The target is ferrous iron transport protein A from Bacillota.

Target sequence: MQSLQIPLSKLEKGESGKVRQLNISSDLRRRLLDLGCIEGTLITYLQASPANDPIAYRIRGSVLALRKDVSDQIFIVKEESL

Starting nanobody, with both chains numbered sequentially: QVQLVESGGGLVQAGDSLRLSCAASGRTIDLFQMAWFRQAPGKEREFVAAIFIFIDLTYYADSVRGRFTISKDNAKNTVNLRMNSLKSEDTAIYYCAAGEASDMAAVIFIFDYDYWGQGTQVTVSS

In silico complex, binder last:
């Protein structure tokens, strides 16, 4: 079983991962939960801003931008695209 | 400091098309996302469409998906909303909004937008 967790910030363009852990402040954690960002939720890297931070992601059909210090605290298991 | 000015509103008939424009001026370098919201009489302001400034990535409310198109013109520092197949329920004041990048910004959250225009009225008669 592949259970290697990585920070969301390590996801590369076009890659996806499933959420395993949210190690984030209570305010930001609540906002992510309101968007449906829970364990097992698929997050897809979409595009970085020109300054390479923040990065836009797709979460459950919504789009949000996350700065690196937030995406460093979201842990995922990378999804193999087959 | 950013100022937003909407234009293009008016009175049209059901089925017509209309194009709204939002011109941004001032310190626009820090803007990350822009959006249109609308407010009908007696209702809360609701999300319509959004675009990220530096990438061509858009998001639409379900009620307008397929009928409205948001786009940007970086040369003119404007964001446009092309509204096709207008219905009476589209009657509202349309507001342009813009947000700076922060720890997290979701396109549908009103509180993630720092700057707001004065609004432009769209009235769709049958």
């Amino acid at each position: 079983m592949q259970s290697l967790q990585i920070p969301l910030s390590k996801l590369e363009k076009g890659e996806s991962g499933k959420v395993r852990q949210l190690n984030i402040s209570s305010d930001l954690r609540r906002r992510l939960l309101d968007l449906g960002c829970i364990e097992g939720t698929l997050i897809t890297y979409l595009q970085a801003s020109p300054a390479n931070d923040p990065i836009a992601y797709r979460i459950r059909g919504s789009v949000l931008a996350l700065r690196k210090d937030v995406s460093d605290q979201i842990f995922i298991v990378k999804e193999e695209s087959l | 400091q950013v100022q937003l000015v909407e234009s293009g509103g008016g009175l049209v008939q059901a089925g017509d098309s209309l194009r709204l424009s939002c011109a941004a001026s001032g310190r626009t370098i820090d803007l990350f996302q822009m959006a249109w919201f609308r407010q009908a009489p007696g209702k809360e302001r609701e999300f319509v469409a959004a675009i990220f400034i530096f990438i061509d990535l858009t998001y639409y409310a379900d009620s307008v998906r397929g009928r409205f198109t948001i786009s940007k013109d970086n040369a003119k520092n404007t964001v446009n909303l092309r509204m096709n197949s207008l219905k009476s329920e589209d009657t509202a004041i349309y507001y342009c909004a813009a947000g700076e990048a922060s720890d997290m910004a979701a396109v549908i959250f009103i509180f993630d937008y720092d700057y707001w225009g004065q609004g432009t009225q769209v009235t769709v008669s049958s």

All structures and binding outcomes here are computed predictions, and none was measured in an assay.

## Round 1: Positions 52 and 59

Does Phe52Trp/Tyr59Thr reduce the binder's predicted affinity? Both residues lie in CDR2, and their contacts are unknown because the starting design has no reliable pose.

Yes, affinity seems to decrease. The variant has no reliable pose either, so the starting sequence remains the working design.

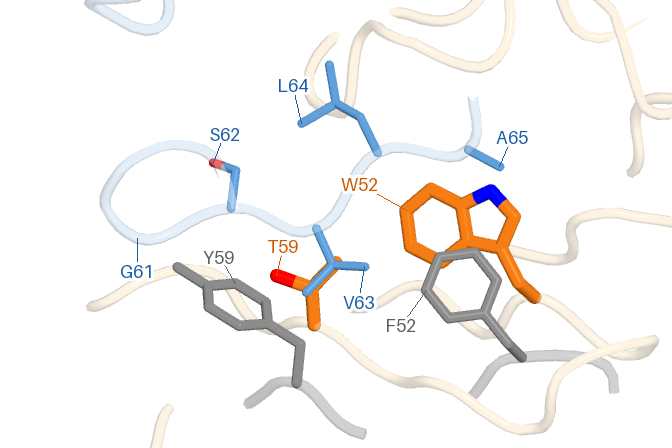
Phe52Trp/Tyr59Thr near target residues Gly61 to Ala65, with old side chains gray, new ones orange and target residues blue. These views use one predicted model apiece and draw its polar contacts as dashes; the text follows the consensus of the predictions, so the two can differ.

## Round 2: Positions 32 and 52

Is predicted binding diminished in the Phe32Met/Phe52Ile variant? These CDR1 and CDR2 phenylalanines have no known contacts.

Yes, diminished, and the pair is dropped. The pose stays too uncertain to suggest a reason.

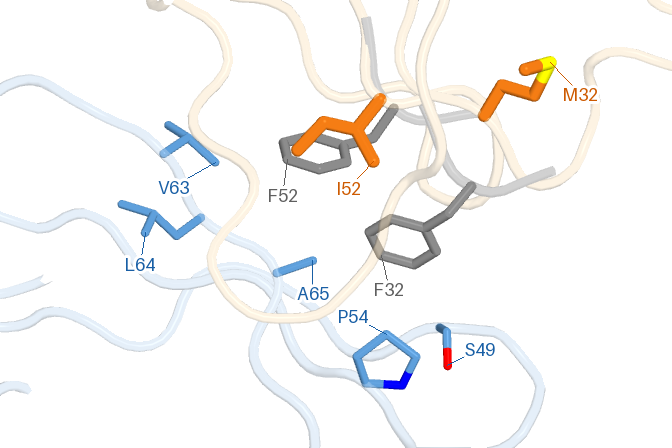
Phe32Met/Phe52Ile with target Ser49, Pro54 and Val63 to Ala65.

## Round 3: Positions 101 and 103

True or false: Ala101Gly/Asp103Leu would boost predicted affinity. Neither CDR3 residue can yet be placed against the target.

False; computed affinity goes down. Again no trustworthy pose emerges, and the working design stands.

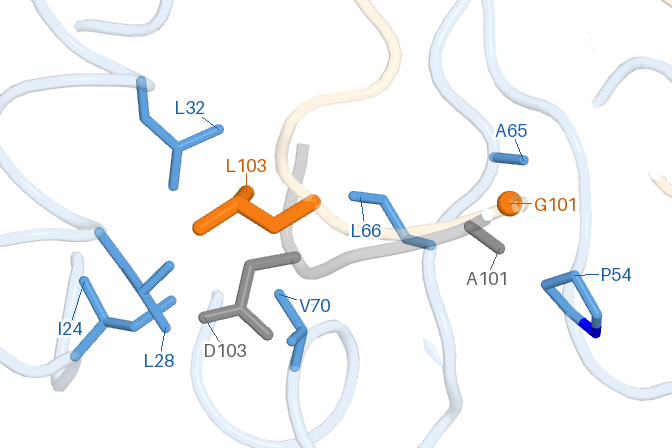
Ala101Gly/Asp103Leu, with the old binder overlaid on the new pose, near target Leu28, Leu32, Ala65 and Leu66.

## Round 4: Positions 56 and 105

Suppose Asp56Pro/Ala105Phe were introduced at these CDR2 and CDR3 sites, whose contacts are still unknown. What would happen to predicted binding?

It would likely improve, and both substitutions are kept. A credible pose appears: Pro56 rests against target Gln47, and the Phe105 backbone hydrogen-bonds to that of target Ala65. Proline may stiffen CDR2 while phenylalanine helps CDR3 settle along the target's strand, but their effects cannot be separated.

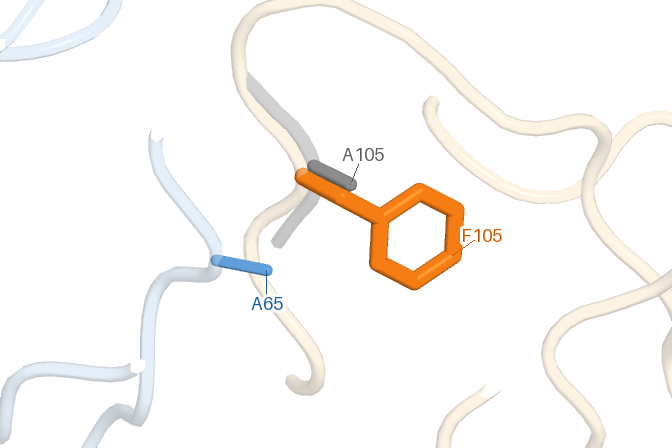
Ala105Phe with target Ala65.

## Round 5: Positions 54 and 104

Does Phe54Asn/Met104Leu reduce predicted affinity? Binder Phe54, in CDR2, lies against target Pro54. Met104, in CDR3, contacts target Leu28, Arg31, Leu32, Leu64 and Leu66, and its backbone hydrogen-bonds to Arg31.

No, affinity seems to increase, and the pair joins the working design. Asn54 only grazes target Ser49 and Pro50. Leu104 keeps all four leucine contacts but loses Arg31 for now. Its less flexible side chain may suit this hydrophobic patch between helix and strand, though either substitution could be responsible.

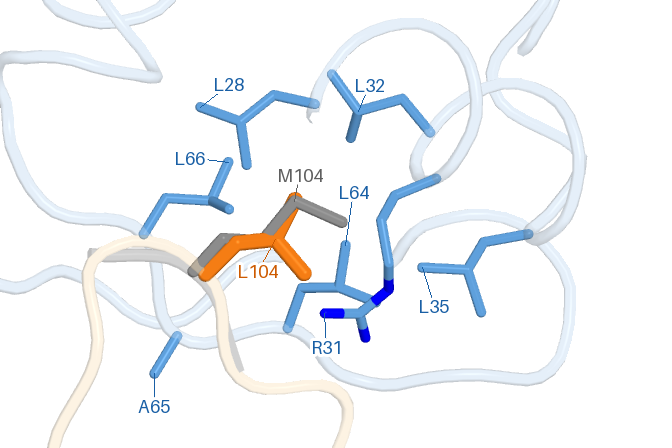
Met104Leu with target Leu28, Arg31, Leu32, Leu64 and Leu66.

## Round 6: Position 101

Is predicted binding diminished in the Ala101Asp variant? This CDR3 alanine has no consistent target contact.

No; it is enhanced, and Asp101 is carried forward. It forms a salt bridge with Arg67 on a target loop. That charge pairing probably explains the gain, which comes even though binder Phe109 slips off target Arg31.

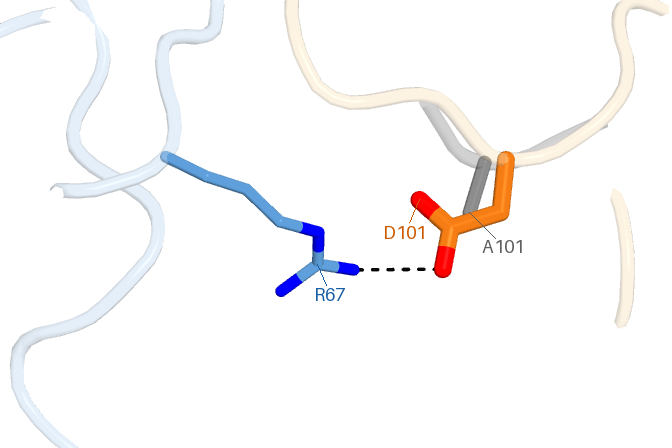
Ala101Asp with target Arg67.

## Round 7: Positions 103 and 108

True or false: Asp103Pro/Ile108Asp in CDR3 would boost predicted affinity. Asp103 shares a backbone hydrogen bond with target Arg67 and sits near target Asp69, while Ile108 touches target Ser62.

True, computed affinity goes up, and both are kept. Pro103 preserves the hydrogen bond and adds packing against Arg67, and Asp108 still touches Ser62. Removing a negative charge beside Asp69 plausibly helps, although Asp108 may contribute too.

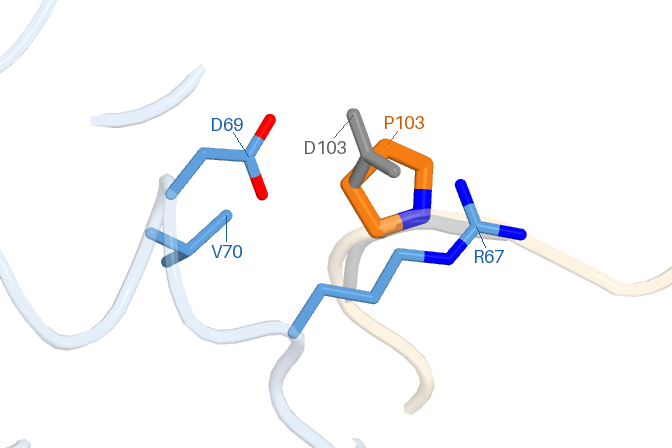
Asp103Pro with target Arg67, Asp69 and Val70.

## Round 8: Position 55

Suppose Ile55His were introduced into CDR2, where the isoleucine nestles among target Gln47, Ser49, Pro54, Ile55 and Ala56. What would happen to predicted binding?

It would probably weaken sharply, so isoleucine stays. Histidine gains a hydrogen bond to the backbone of target Asp53 but retains only the Ser49 and Pro54 contacts. Binder Pro56 and Leu57 also lose packing on target Gln47 and Leu46, respectively. A flat, polar ring apparently fits this niche poorly.

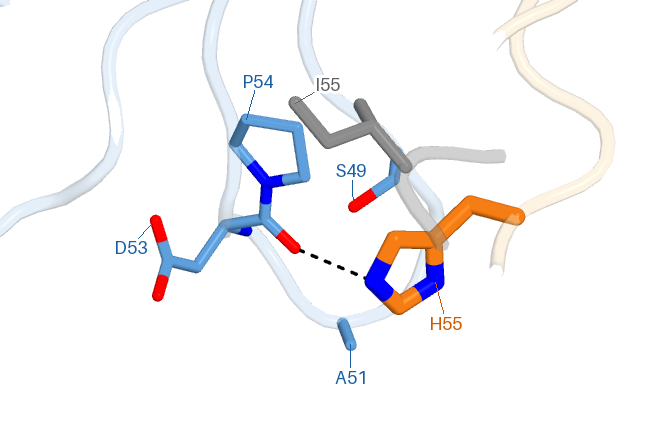
Ile55His, with the old binder overlaid on the new pose, near target Ser49, Asp53 and Pro54.

## Round 9: Positions 105 and 106

Does Phe105Val/Ala106Asn reduce predicted affinity? Phe105 pairs its backbone with target Ala65, and Ala106 touches target Leu35 and Leu64.

Yes, affinity seems to decrease, and neither is kept. Val105 preserves the backbone bond, but Asn106 loses Leu35, and binder Tyr59 loses its hydrogen bond to target Arg58. A polar amide may be unwelcome between leucines, though valine could share the blame.

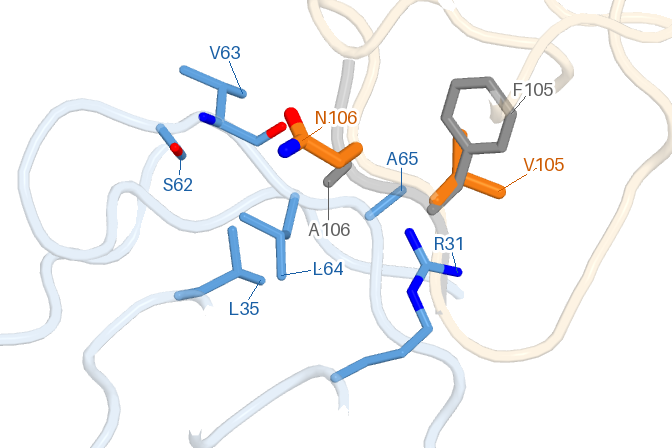
Phe105Val/Ala106Asn with target Leu35, Leu64 and Ala65.

## Round 10: Positions 99 and 102

Is predicted binding diminished in the Gly99Ala/Ser102Asn variant? In CDR3, Gly99 makes no lasting target contact and Ser102 just brushes target Arg67.

No, it is about the same, so the working design is unchanged. Ala99 stays clear of the target and Asn102 still only brushes Arg67. Gains and losses of contact elsewhere may cancel out.

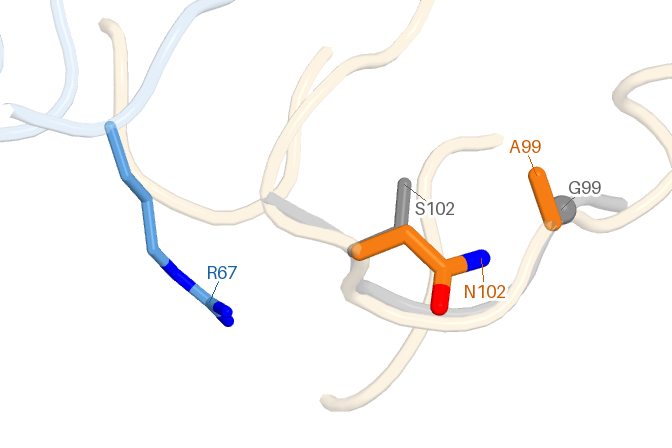
Gly99Ala/Ser102Asn with target Arg67.

## Round 11: Positions 105 and 107

True or false: Phe105Val/Val107Ala would boost predicted affinity. These residues make backbone hydrogen bonds with target Ala65 and Val63, respectively, and Val107 also packs against Val63.

False; computed affinity goes down, and the pair is discarded. Those contacts survive, but the bond from binder Tyr59 to target Arg58 disappears again. Both variants containing Val105 fare worse, which casts suspicion on it without isolating it.

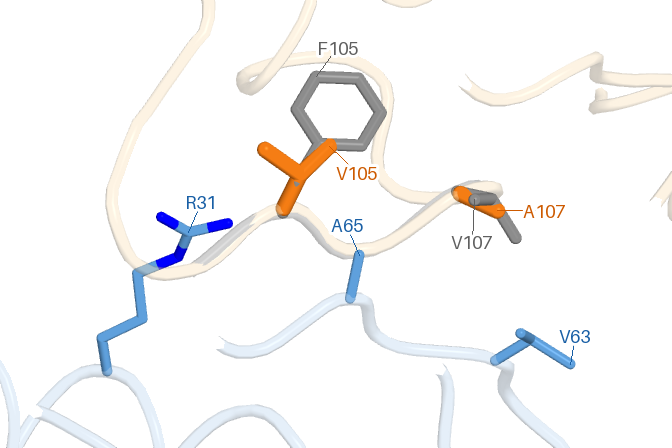
Phe105Val/Val107Ala with target Arg31, Val63 and Ala65.

## Round 12: Positions 32 and 102

Suppose Phe32Leu/Ser102Asn were introduced. What would happen to predicted binding? Phe32 has no regular target contact, and Ser102 grazes target Arg67.

It would probably weaken, so neither is adopted. Leu32 and Asn102 of the binder engage the target no differently from their predecessors, and the contacts do not explain the loss.

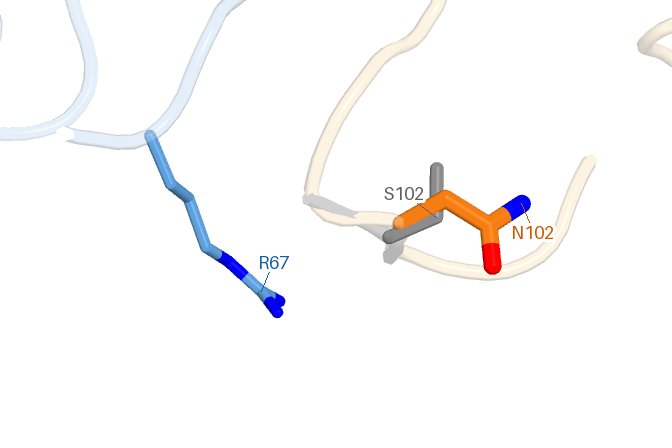
Ser102Asn with target Arg67.

## Round 13: Positions 104 and 109

Does Leu104Arg/Phe109Met reduce predicted affinity? Leu104 sits among the four target leucines, and both CDR3 residues now touch target Arg31.

Yes, affinity seems to decrease steeply, and the pair is rejected. No reliable pose remains. A positive charge in a hydrophobic patch beside Arg31 is a likely cause, though Met109 is not tested alone.

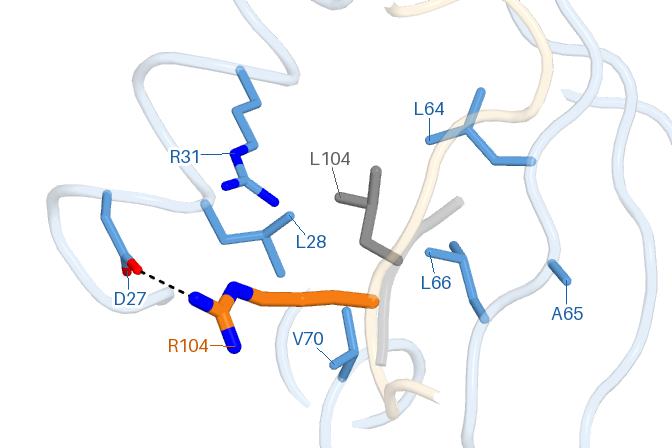
Leu104Arg with target Leu28, Arg31, Leu64 and Leu66.

## Round 14: Positions 103 and 112

Is predicted binding diminished in the Pro103Leu/Asp112Gly variant? Pro103 packs and hydrogen-bonds with target Arg67, while Asp112, also in CDR3, forms a salt bridge with target Arg31.

Yes, greatly diminished, so the working design stands. Leu103 keeps both Arg67 interactions, but Gly112 loses the salt bridge and binder Leu104 loses target Leu28. The missing charge pair and a floppier loop could both contribute.

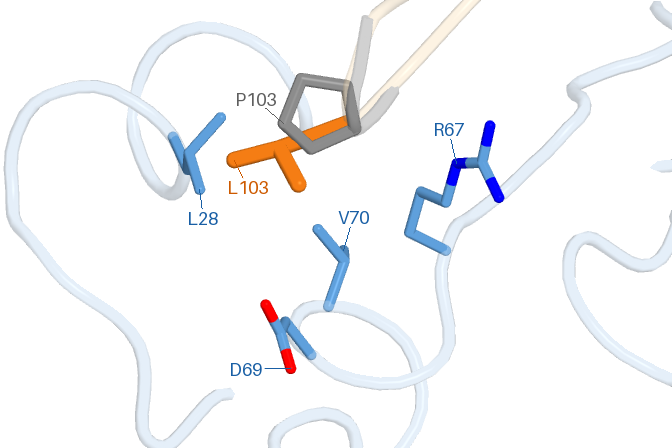
Pro103Leu with target Leu28, Arg67, Asp69 and Val70.

## Round 15: Position 105

True or false: Phe105Trp would boost predicted affinity. The phenylalanine meets target Ala65 through a backbone hydrogen bond.

False; computed affinity goes far down, and Phe105 stays. The bond persists, while binder Asp108 loses touch with target Ser62. The larger ring may distort CDR3, but the contacts hardly account for so large a drop.

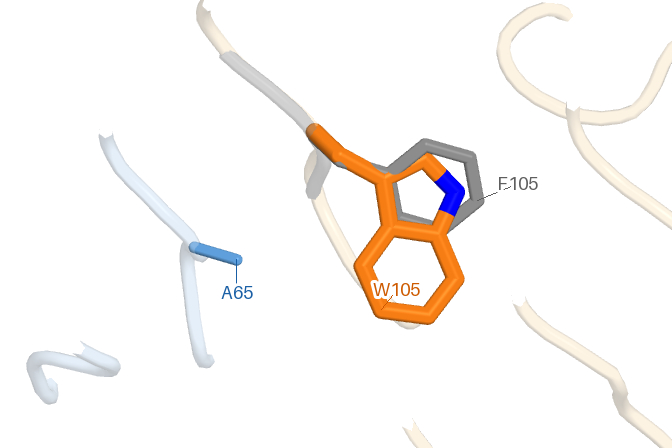
Phe105Trp with target Ala65.

## Round 16: Position 52

Suppose Phe52Ile were introduced alone, replacing a ring that lies against target Val63 and Ala65. What would happen to predicted binding?

It would probably weaken, so Phe52 is retained. Isoleucine makes only glancing contact with target Ala56, Val63 and Ala65, and binder Pro103 stops packing on target Arg67. The shorter side chain seems unable to cover the strand as the ring does.

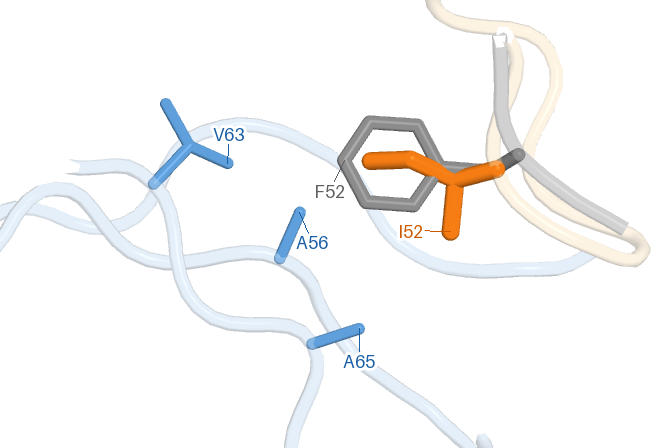
Phe52Ile with target Ala56, Val63 and Ala65.

## Round 17: Positions 52 and 105

Does Phe52Tyr/Phe105Tyr reduce predicted affinity? Phe52 covers target Val63 and Ala65, and the Phe105 backbone bonds to Ala65.

Yes, affinity seems to decrease dramatically, and both phenylalanines stay. The variant has no dependable pose. The added hydroxyls may lack room or polar partners, though either tyrosine could be the cause.

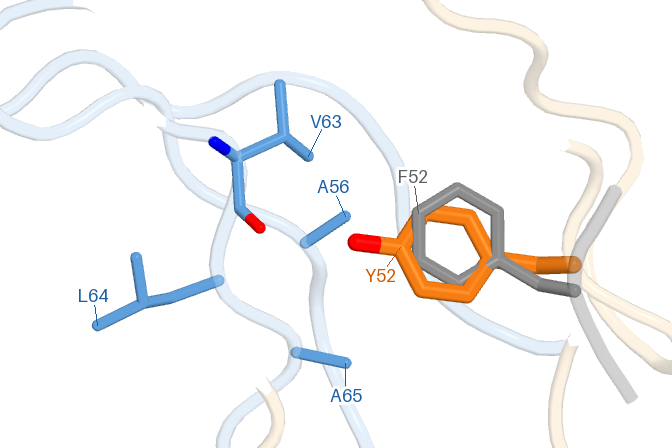
Phe52Tyr with target Ala56 and Val63 to Ala65.

## Round 18: Positions 104 and 112

Is predicted binding diminished in the Leu104Trp/Asp112Glu variant? Leu104 occupies the target's leucine patch, and Asp112 pairs with target Arg31.

Yes, diminished, and neither is kept. Glu112 maintains the salt bridge, and Trp104 additionally reaches target Leu35, which binder Ala106 no longer touches. Tryptophan may crowd the patch, or the longer acid may pair less favorably.

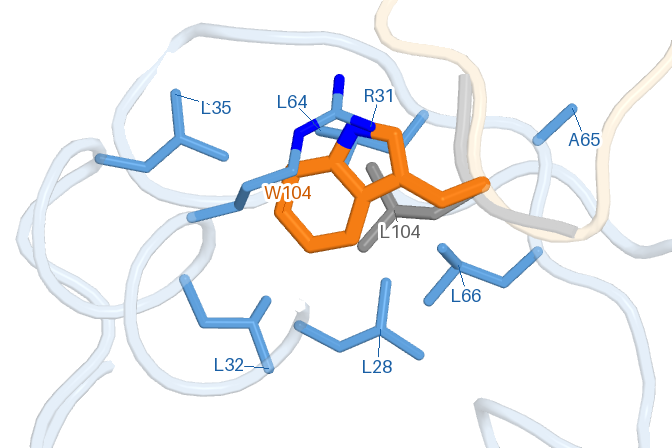
Leu104Trp with target Leu28, Arg31, Leu32, Leu35, Leu64 and Leu66.

## What the target wants

The best design comes from round 7 and carries Phe54Asn/Asp56Pro/Ala101Asp/Asp103Pro/Met104Leu/Ala105Phe/Ile108Asp. It has a confidently modelled interface and is predicted to bind far better than the start.

Final sequence: QVQLVESGGGLVQAGDSLRLSCAASGRTIDLFQMAWFRQAPGKEREFVAAIFINIPLTYYADSVRGRFTISKDNAKNTVNLRMNSLKSEDTAIYYCAAGEDSPLFAVDFIFDYDYWGQGTQVTVSS

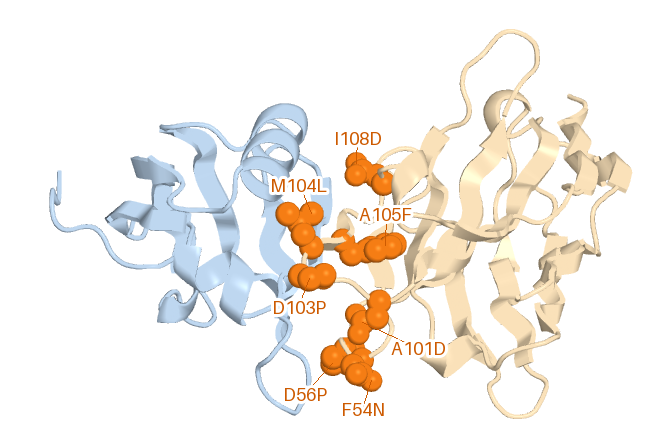
The final complex, with the target pale blue, the binder pale orange and side chains that differ from the start as orange spheres.

The predictions favor a CDR3 that runs along the target's strand, with binder Pro103, Phe105 and Val107 making backbone hydrogen bonds to target Arg67, Ala65 and Val63. They favor leucine at binder position 104 and a small nonpolar residue at 106 against the target's leucines, flanked by aspartates at 101 and 112 that pair with target Arg67 and Arg31. In CDR2, they favor Phe52 over target Val63 and Ala65, a branched hydrophobic residue at 55, Pro56 and Leu57 against target Gln47, and Tyr59 bonding to target Arg58.

The clearest things to avoid in the binder are histidine at 55, tryptophan at 105 and isoleucine at 52, each predicted to weaken binding on its own. Paired substitutions argue more tentatively against charge or extra bulk at 104, a negative charge at 103, a polar residue at 106, valine at 105, tyrosine at 52 or 105, and removing the acid at 112.